Side-chain changes in a minibinder against putative enoyl-CoA hydratase 1

The starting design was a helical minibinder of 94 residues, and it had no well-defined way of sitting on its target, putative enoyl-CoA hydratase 1 (the sequence used may be one domain of the protein). Nothing was measured: all structures and binding effects here are computational predictions.

Target sequence: MANKIVPKDELVNYIGTKVEPTGWYEVTQERINEFAHCTGDNYFMHVDVEKAKKTDLGGTIAHGLLTLSLTPYLMHNFPVPENMPHGLNYGYDKVRFLAPVRTGKRVRMHGVVQDVHWKDEHNCKFKVGVTVEIEGEEKPALYAEWILYYETVD

Starting binder sequence: GEREEIIELLFDLIDLIEARKDELDEIIATQLDVALDELLDAIYFDDYDELEKILEDLIKAVKKSDSGGSAEIIKEIMKRLAEFLEKVKEFKNQ

Modelled complex:
Amino acid sequence: MANKIVPKDELVNYIGTKVEPTGWYEVTQERINEFAHCTGDNYFMHVDVEKAKKTDLGGTIAHGLLTLSLTPYLMHNFPVPENMPHGLNYGYDKVRFLAPVRTGKRVRMHGVVQDVHWKDEHNCKFKVGVTVEIEGEEKPALYAEWILYYETVD
Amino acid sequence: GEREEIIELLFDLIDLIEARKDELDEIIATQLDVALDELLDAIYFDDYDELEKILEDLIKAVKKSDSGGSAEIIKEIMKRLAEFLEKVKEFKNQ
């Protein structure tokens, strides 16, 4: 997914700007099962359709961490500096799982740039508050204050 | 709906505070940070009575701590808090 390449000295000007989502992503049972297999988290609420149907949730739900792990995929139109061969996850200041994502629901993400900090000429911590929306639901799946580390070259 | 608006107001407030945190004195910044965590908790539990109480207490606390006059950011935050509180009261009264 494409992000917006901007001059390095202009990146700080994006603090406070909103980043709109571009589309919806469907969270299928198949995707949930793949995440369960990959992580070993096979708790029945995620993978046992018949047992999950008998709960108050009425069916399986995505792992909260699956939804968080989708954020790099859902990241669109975020400003990134020019001449950046790679960025890395640095951390999070806050993560809150606010509502379950039921199997078959679609999600998308919007963000707001919260901070841009250049440690030196080539090293930047970029903080964005991200919200993962659930289509048709008022409460988002999660809110996170995501810190990316951008390394640039000349 | 109105619930969606309340949630949007919360996250707009969080983003404003976090983007401009270095413009706030340490006491006010700490009060806001604690309150934001409490507001997120109230949203998680759908506790609109608690949401209203947190907002009322926060407005009072920020006013009391703003002893040096009102900086531009404090005026903006107080405006957002008042709007947020009013919307929560309207939602509760349906």

Each mutant was made from the template, meaning the best design up to that point, and compared with it. All changes were in the binder.

The short version for Asp37Ala + Leu40Trp + Ile43Tyr: worse predicted binding. These changes removed a negative charge from helix 2 and added two large aromatic rings. Neither design settled into a reliable pose, so contacts could not explain the loss. The starting design remained the template.

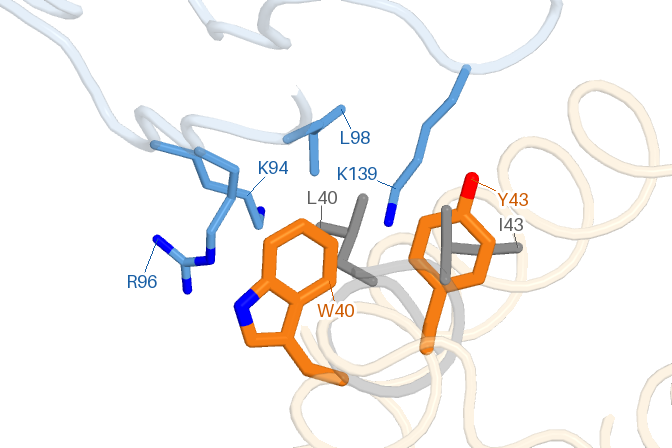
Leu40Trp and Ile43Tyr with target Lys94, Arg96, Leu98 and Lys139, showing old side chains in gray, new ones in orange and target residues in blue. These views use one predicted model apiece and draw its polar contacts as dashes; a bond that most other predictions lack is treated as absent in the text.

For Ile43Met, the predicted effect on binding was neutral. A flexible hydrophobic side chain replaced a branched one in helix 2, but the binder's placement stayed uncertain. The change was not kept.

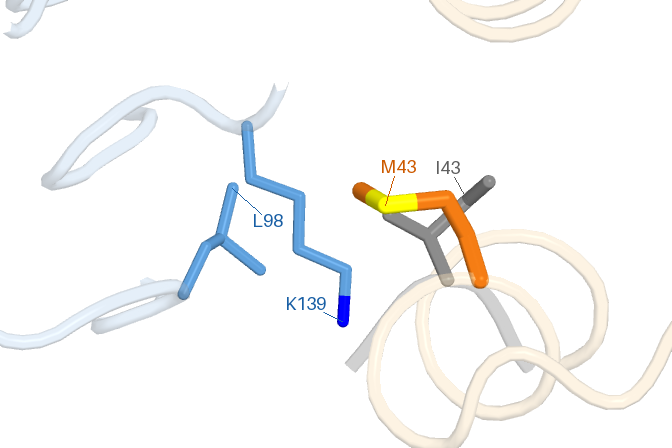
Ile43Met with target Leu98 and Lys139.

The Ile43Phe variant was predicted to bind the target about as well as the template. An aromatic ring at this position also left the pose unresolved, and isoleucine stayed.

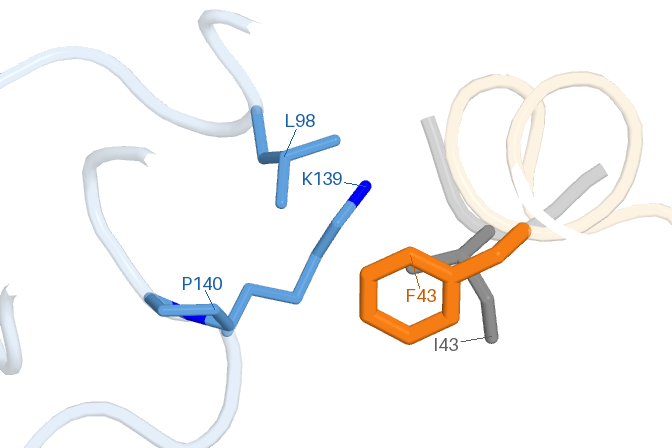
Ile43Phe with target Leu98, Lys139 and Pro140.

In short, Glu18Asp + Asp46Glu weakened predicted binding. An acidic side chain became shorter in helix 1 and another became longer in a loop, leaving the charge the same. There were no dependable contacts to interpret before or after, and both changes were dropped.

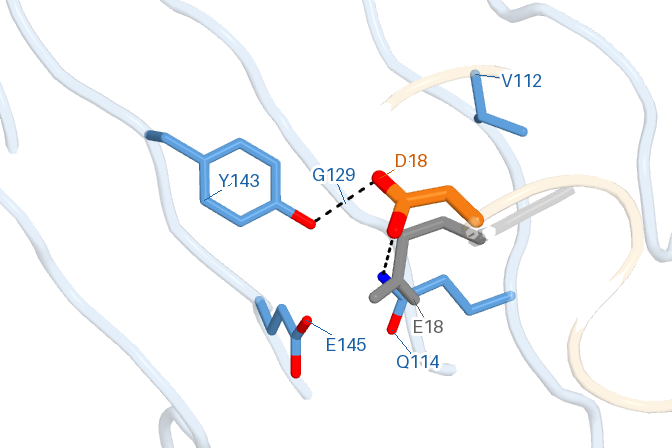
Glu18Asp, with the old binder laid onto the new pose, beside target Val112, Gln114, Gly129, Tyr143 and Glu145.

The predicted effect of Asp15Asn was strongly favorable for binding. The binder now took up a defined pose, with Asn15 in helix 1 resting against target Val112 and hydrogen bonding to target Gln114, both strand residues. Asparagine is about the size of aspartate, but it is neutral and can donate hydrogen bonds as well as accept them. It was plausibly easier to bury beside a valine than a charged group that must shed its water. This mutant became the template.

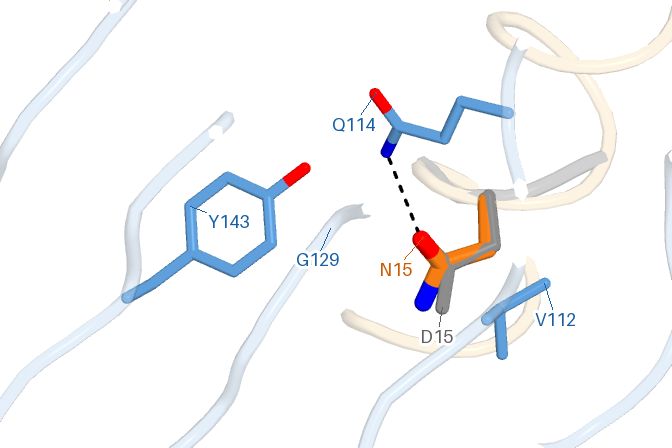
Asp15Asn with target Val112, Gln114, Gly129 and Tyr143.

The Leu40Tyr variant was computed to bind far worse. Leu40 in helix 2 had lain against target Lys94, and with tyrosine there the binder lost its defined pose. The long, rigid side chain may have been too bulky for this spot. Leucine was retained.

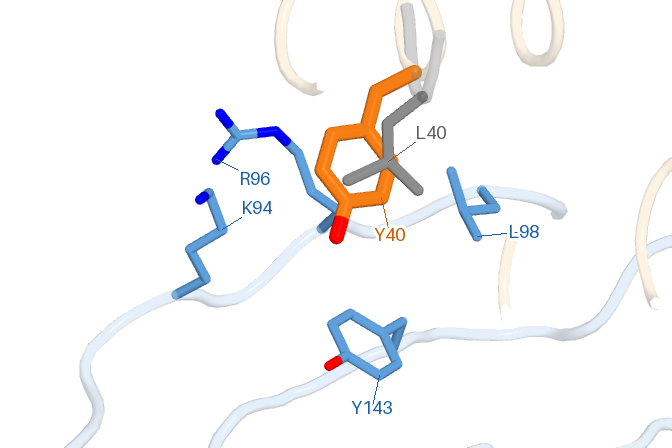
Leu40Tyr with target Lys94, Arg96, Leu98 and Tyr143.

The short version for Gly1Trp + Glu18Leu: much worse modelled binding. Gly1, in the terminal loop, had grazed target Glu138, whereas tryptophan found no lasting partner. Glu18 had touched target Gln114 and Glu145 and formed a salt bridge with target Lys127, at the price of lying near the like charge of Glu145. Leu18 kept only the Gln114 contact.

Elsewhere, binder Ile7 and Ile14 lost their packing on target Lys139 and Tyr143, respectively. Binder Phe11, Asp12 and Leu40 gained contacts with target Thr131, Lys18 and Tyr143, in that order. This suggested that helix 1 had shifted, though neither change could be singled out as the cause. Both were discarded.

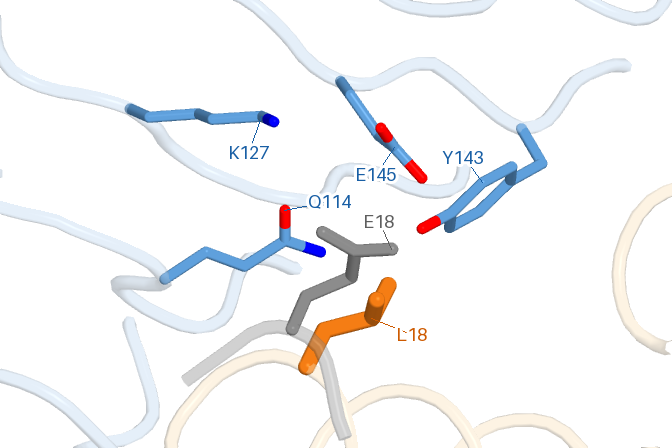
Glu18Leu with target Gln114, Lys127, Tyr143 and Glu145.

Leu40Phe was computed to be unfavorable for binding. The ring kept leucine's contact with target Lys94 and also reached target Arg96 and Tyr143. Binder Ile7 and Phe11 picked up target Pro140 and Thr131, respectively, but binder Tyr44 came off target Phe97. The extra bulk may have nudged the helices out of a better fit. The template was unchanged.

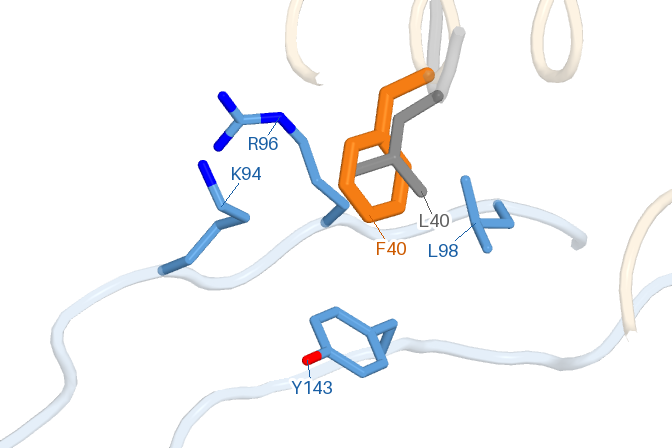
Leu40Phe with target Lys94, Arg96, Leu98 and Tyr143.

The Ala19Val + Ile43Leu variant was predicted to bind the target better. In helix 1, Ala19 had only brushed target Ile15, Gly16, Val113 and Gln114, while valine packed against Gly16, where the lack of a side chain leaves the backbone accessible. In helix 2, Leu43 kept the backbone hydrogen bond to target Lys139 and added packing against it, presumably along the lysine's hydrocarbon stem. Binder Phe11 lost touch with target Leu98. A closer fit at either changed position could have explained the gain, and the pair went into the template together.

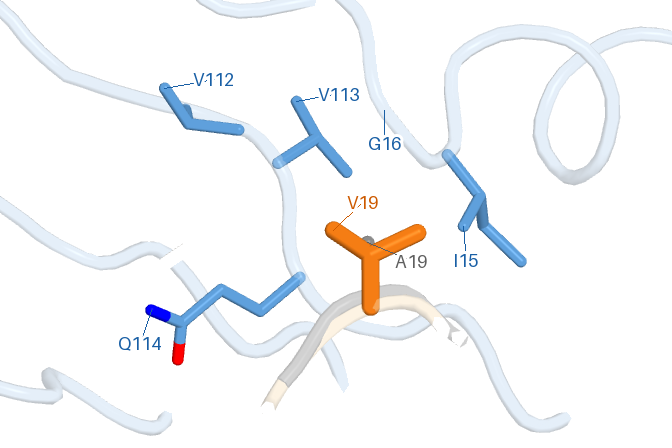
Ala19Val with target Ile15, Gly16, Val112, Val113 and Gln114.

In brief, Glu4Lys + Tyr44Phe left predicted binding about the same. Lys4 in helix 1 still lay against target Glu138, without the repulsion between two acids. Phe44 in helix 2 kept the contact with target Leu98 and the backbone hydrogen bond to target Lys139, but lost tyrosine's contact with target Phe97. A gain and a loss may have cancelled, or both changes may have mattered little. The pair was not adopted.

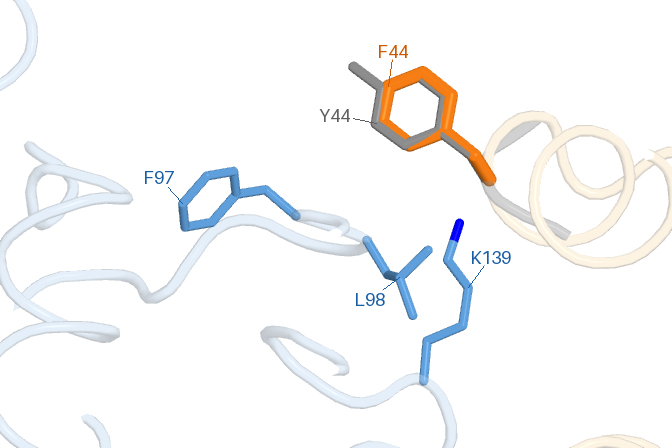
Tyr44Phe with target Phe97, Leu98 and Lys139.

The modelled effect of Glu18Ser + Val19Tyr on binding was unfavorable. Ser18 still touched target Gln114 and hydrogen bonded to target Glu145, but the salt bridge to target Lys127 was gone. Tyr19 spread beyond target Gly16 onto Ile15, Val112 and Gln114, and binder Phe11 regained target Leu98. These added contacts did not explain the loss, although the large ring might have crowded the area around binder Asn15. Neither change was kept.

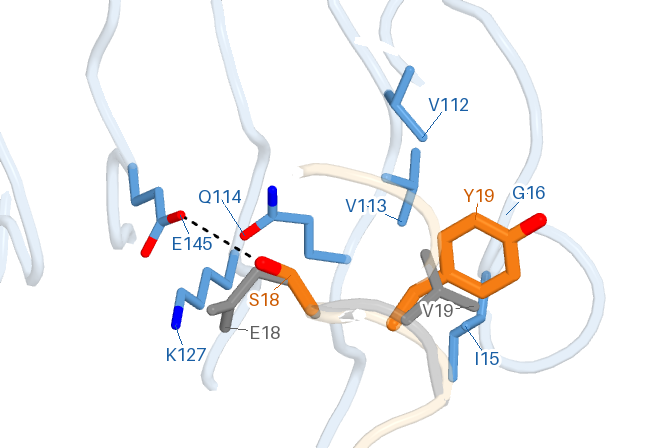
Val19Tyr and Glu18Ser with target Ile15, Gly16, Val112, Val113, Gln114, Lys127 and Glu145.

The Leu40Phe variant of this template was predicted to bind worse. Leucine now touched target Lys94 and Leu98, and phenylalanine added target Arg96 and Tyr143. No contact was lost to account for the result, so a strained fit was only a guess. Leu40 stayed.

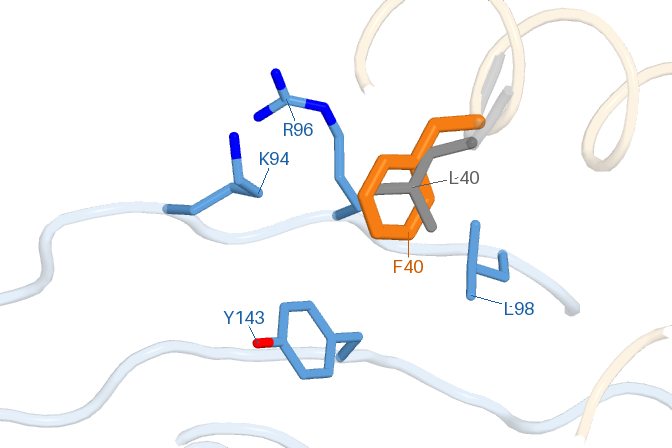
Leu40Phe with target Lys94, Arg96, Leu98 and Tyr143.

The short version for Glu4Lys + Glu18Ala + Ser70Ala: better predicted binding. Lys4 again removed the like-charge pairing with target Glu138. Ala18 stayed against target Gln114, giving up the salt bridge with target Lys127 but escaping the negative charge of target Glu145. Loop position 70 made no persistent contact with either side chain, and binder Phe11 returned to target Leu98.

Relief of repulsion at two sites was a plausible reason, but no change was isolated. Leucine and serine at position 18 had also removed the acid, in mutants predicted to bind worse, so side-chain size or the accompanying changes presumably mattered too. All three changes entered the template.

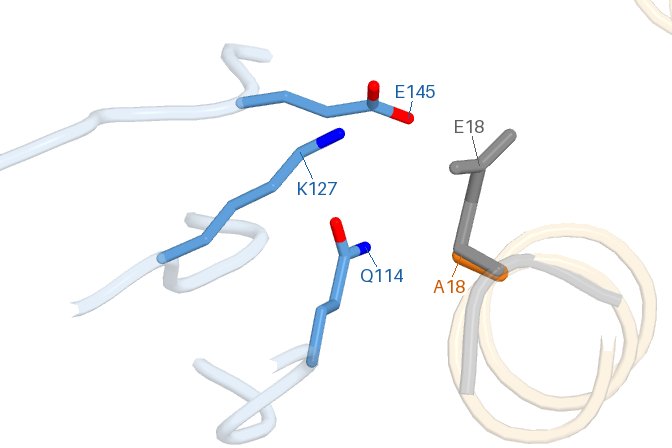
Glu18Ala with target Gln114, Lys127 and Glu145.

On this template, Leu40Phe had an unfavorable predicted effect on binding. Leucine had only skimmed target Lys94, Arg96 and Leu98, whereas the ring pressed on these and on target Tyr143. Binder Phe11 lost target Leu98, and binder Lys21 came near the like charge of target Lys127. Once more, the ring seemed to gain local contact at the expense of the overall fit, and it was rejected.

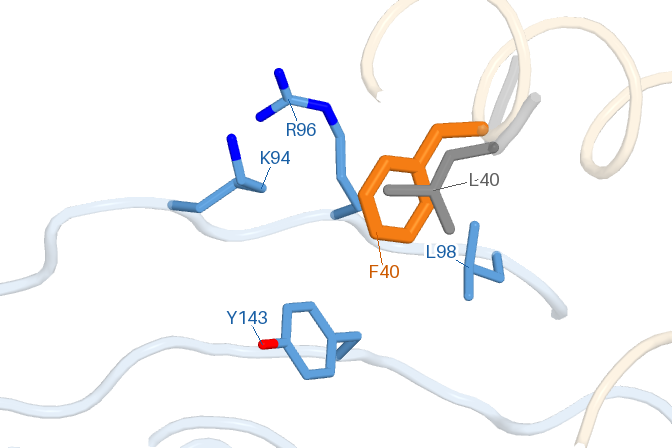
Leu40Phe with target Lys94, Arg96, Leu98 and Tyr143.

The Asp22Lys + Glu56Tyr variant was expected to bind about as well as the template. Position 22 in helix 1 had lacked a stable partner, and lysine formed a salt bridge with target Asp115. Position 56 in helix 3 stayed off the target. The new bridge may have added little because water competes for exposed charges. The template stood.

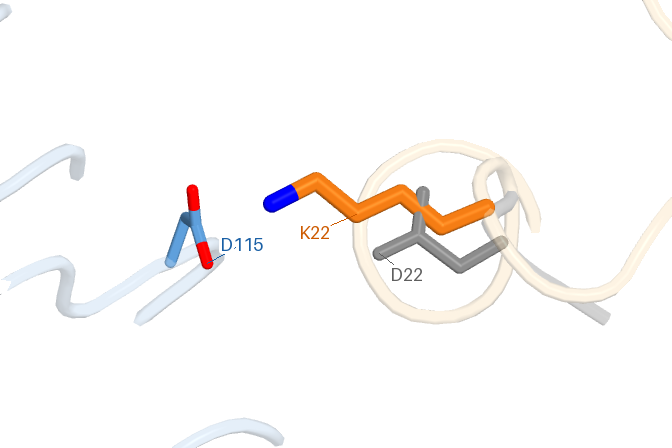
Asp22Lys with target Asp115.

The best design overall carried Glu4Lys + Asp15Asn + Glu18Ala + Ala19Val + Ile43Leu + Ser70Ala. It had a confidently modelled interface and was predicted to bind far better than the start.

Final binder sequence: GERKEIIELLFDLINLIAVRKDELDEIIATQLDVALDELLDALYFDDYDELEKILEDLIKAVKKSDSGGAAEIIKEIMKRLAEFLEKVKEFKNQ

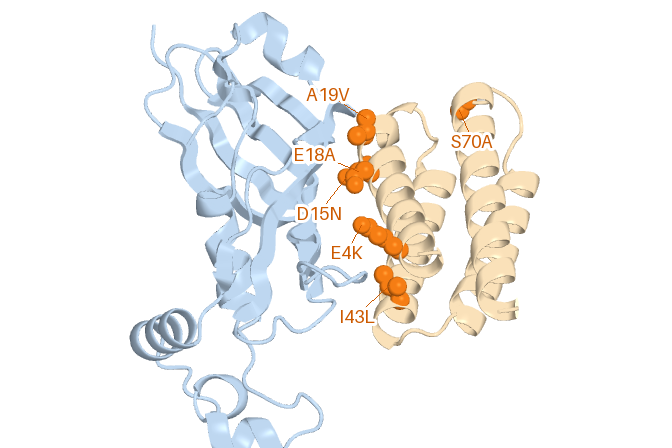
The whole final complex, with the target in pale blue, the binder in pale orange and side chains that differ from the start as orange spheres.

The predictions favored two helices lying across the target's strands and neighboring loops. On helix 1, the clearest preference was for neutral Asn15, rather than aspartate, against target Val112 and Gln114. Compact Ala18 on target Gln114 and Val19 on target Gly16 were favored too, though only in combination with other changes. Hydrophobic binder residues covered the adjoining surface: Ile7 on target Glu138 and Lys139, Phe11 on target Leu98, Pro140 and Tyr143, and Ile14 on target Tyr143. On helix 2, Leu43 packed against target Lys139 and Tyr44 against target Phe97 and Leu98, and both made backbone hydrogen bonds to Lys139.

Charges in the favored design largely complemented the target's. Binder Arg3 and Lys4 sat by target Glu138, with Arg3 forming a salt bridge despite the nearby target Lys139. Binder Asp37 paired with target Lys94 and Arg96, and binder Asp46 with target Lys139. Several of these interface positions were never varied alone, so their preferences remained tentative.

The predictions argued most consistently against replacing Leu40 with an aromatic residue, and less firmly against bulky side chains at 18 and 19 or acids facing target Glu138 and Glu145. They favored moderate size and a good fit over simply touching more of the target.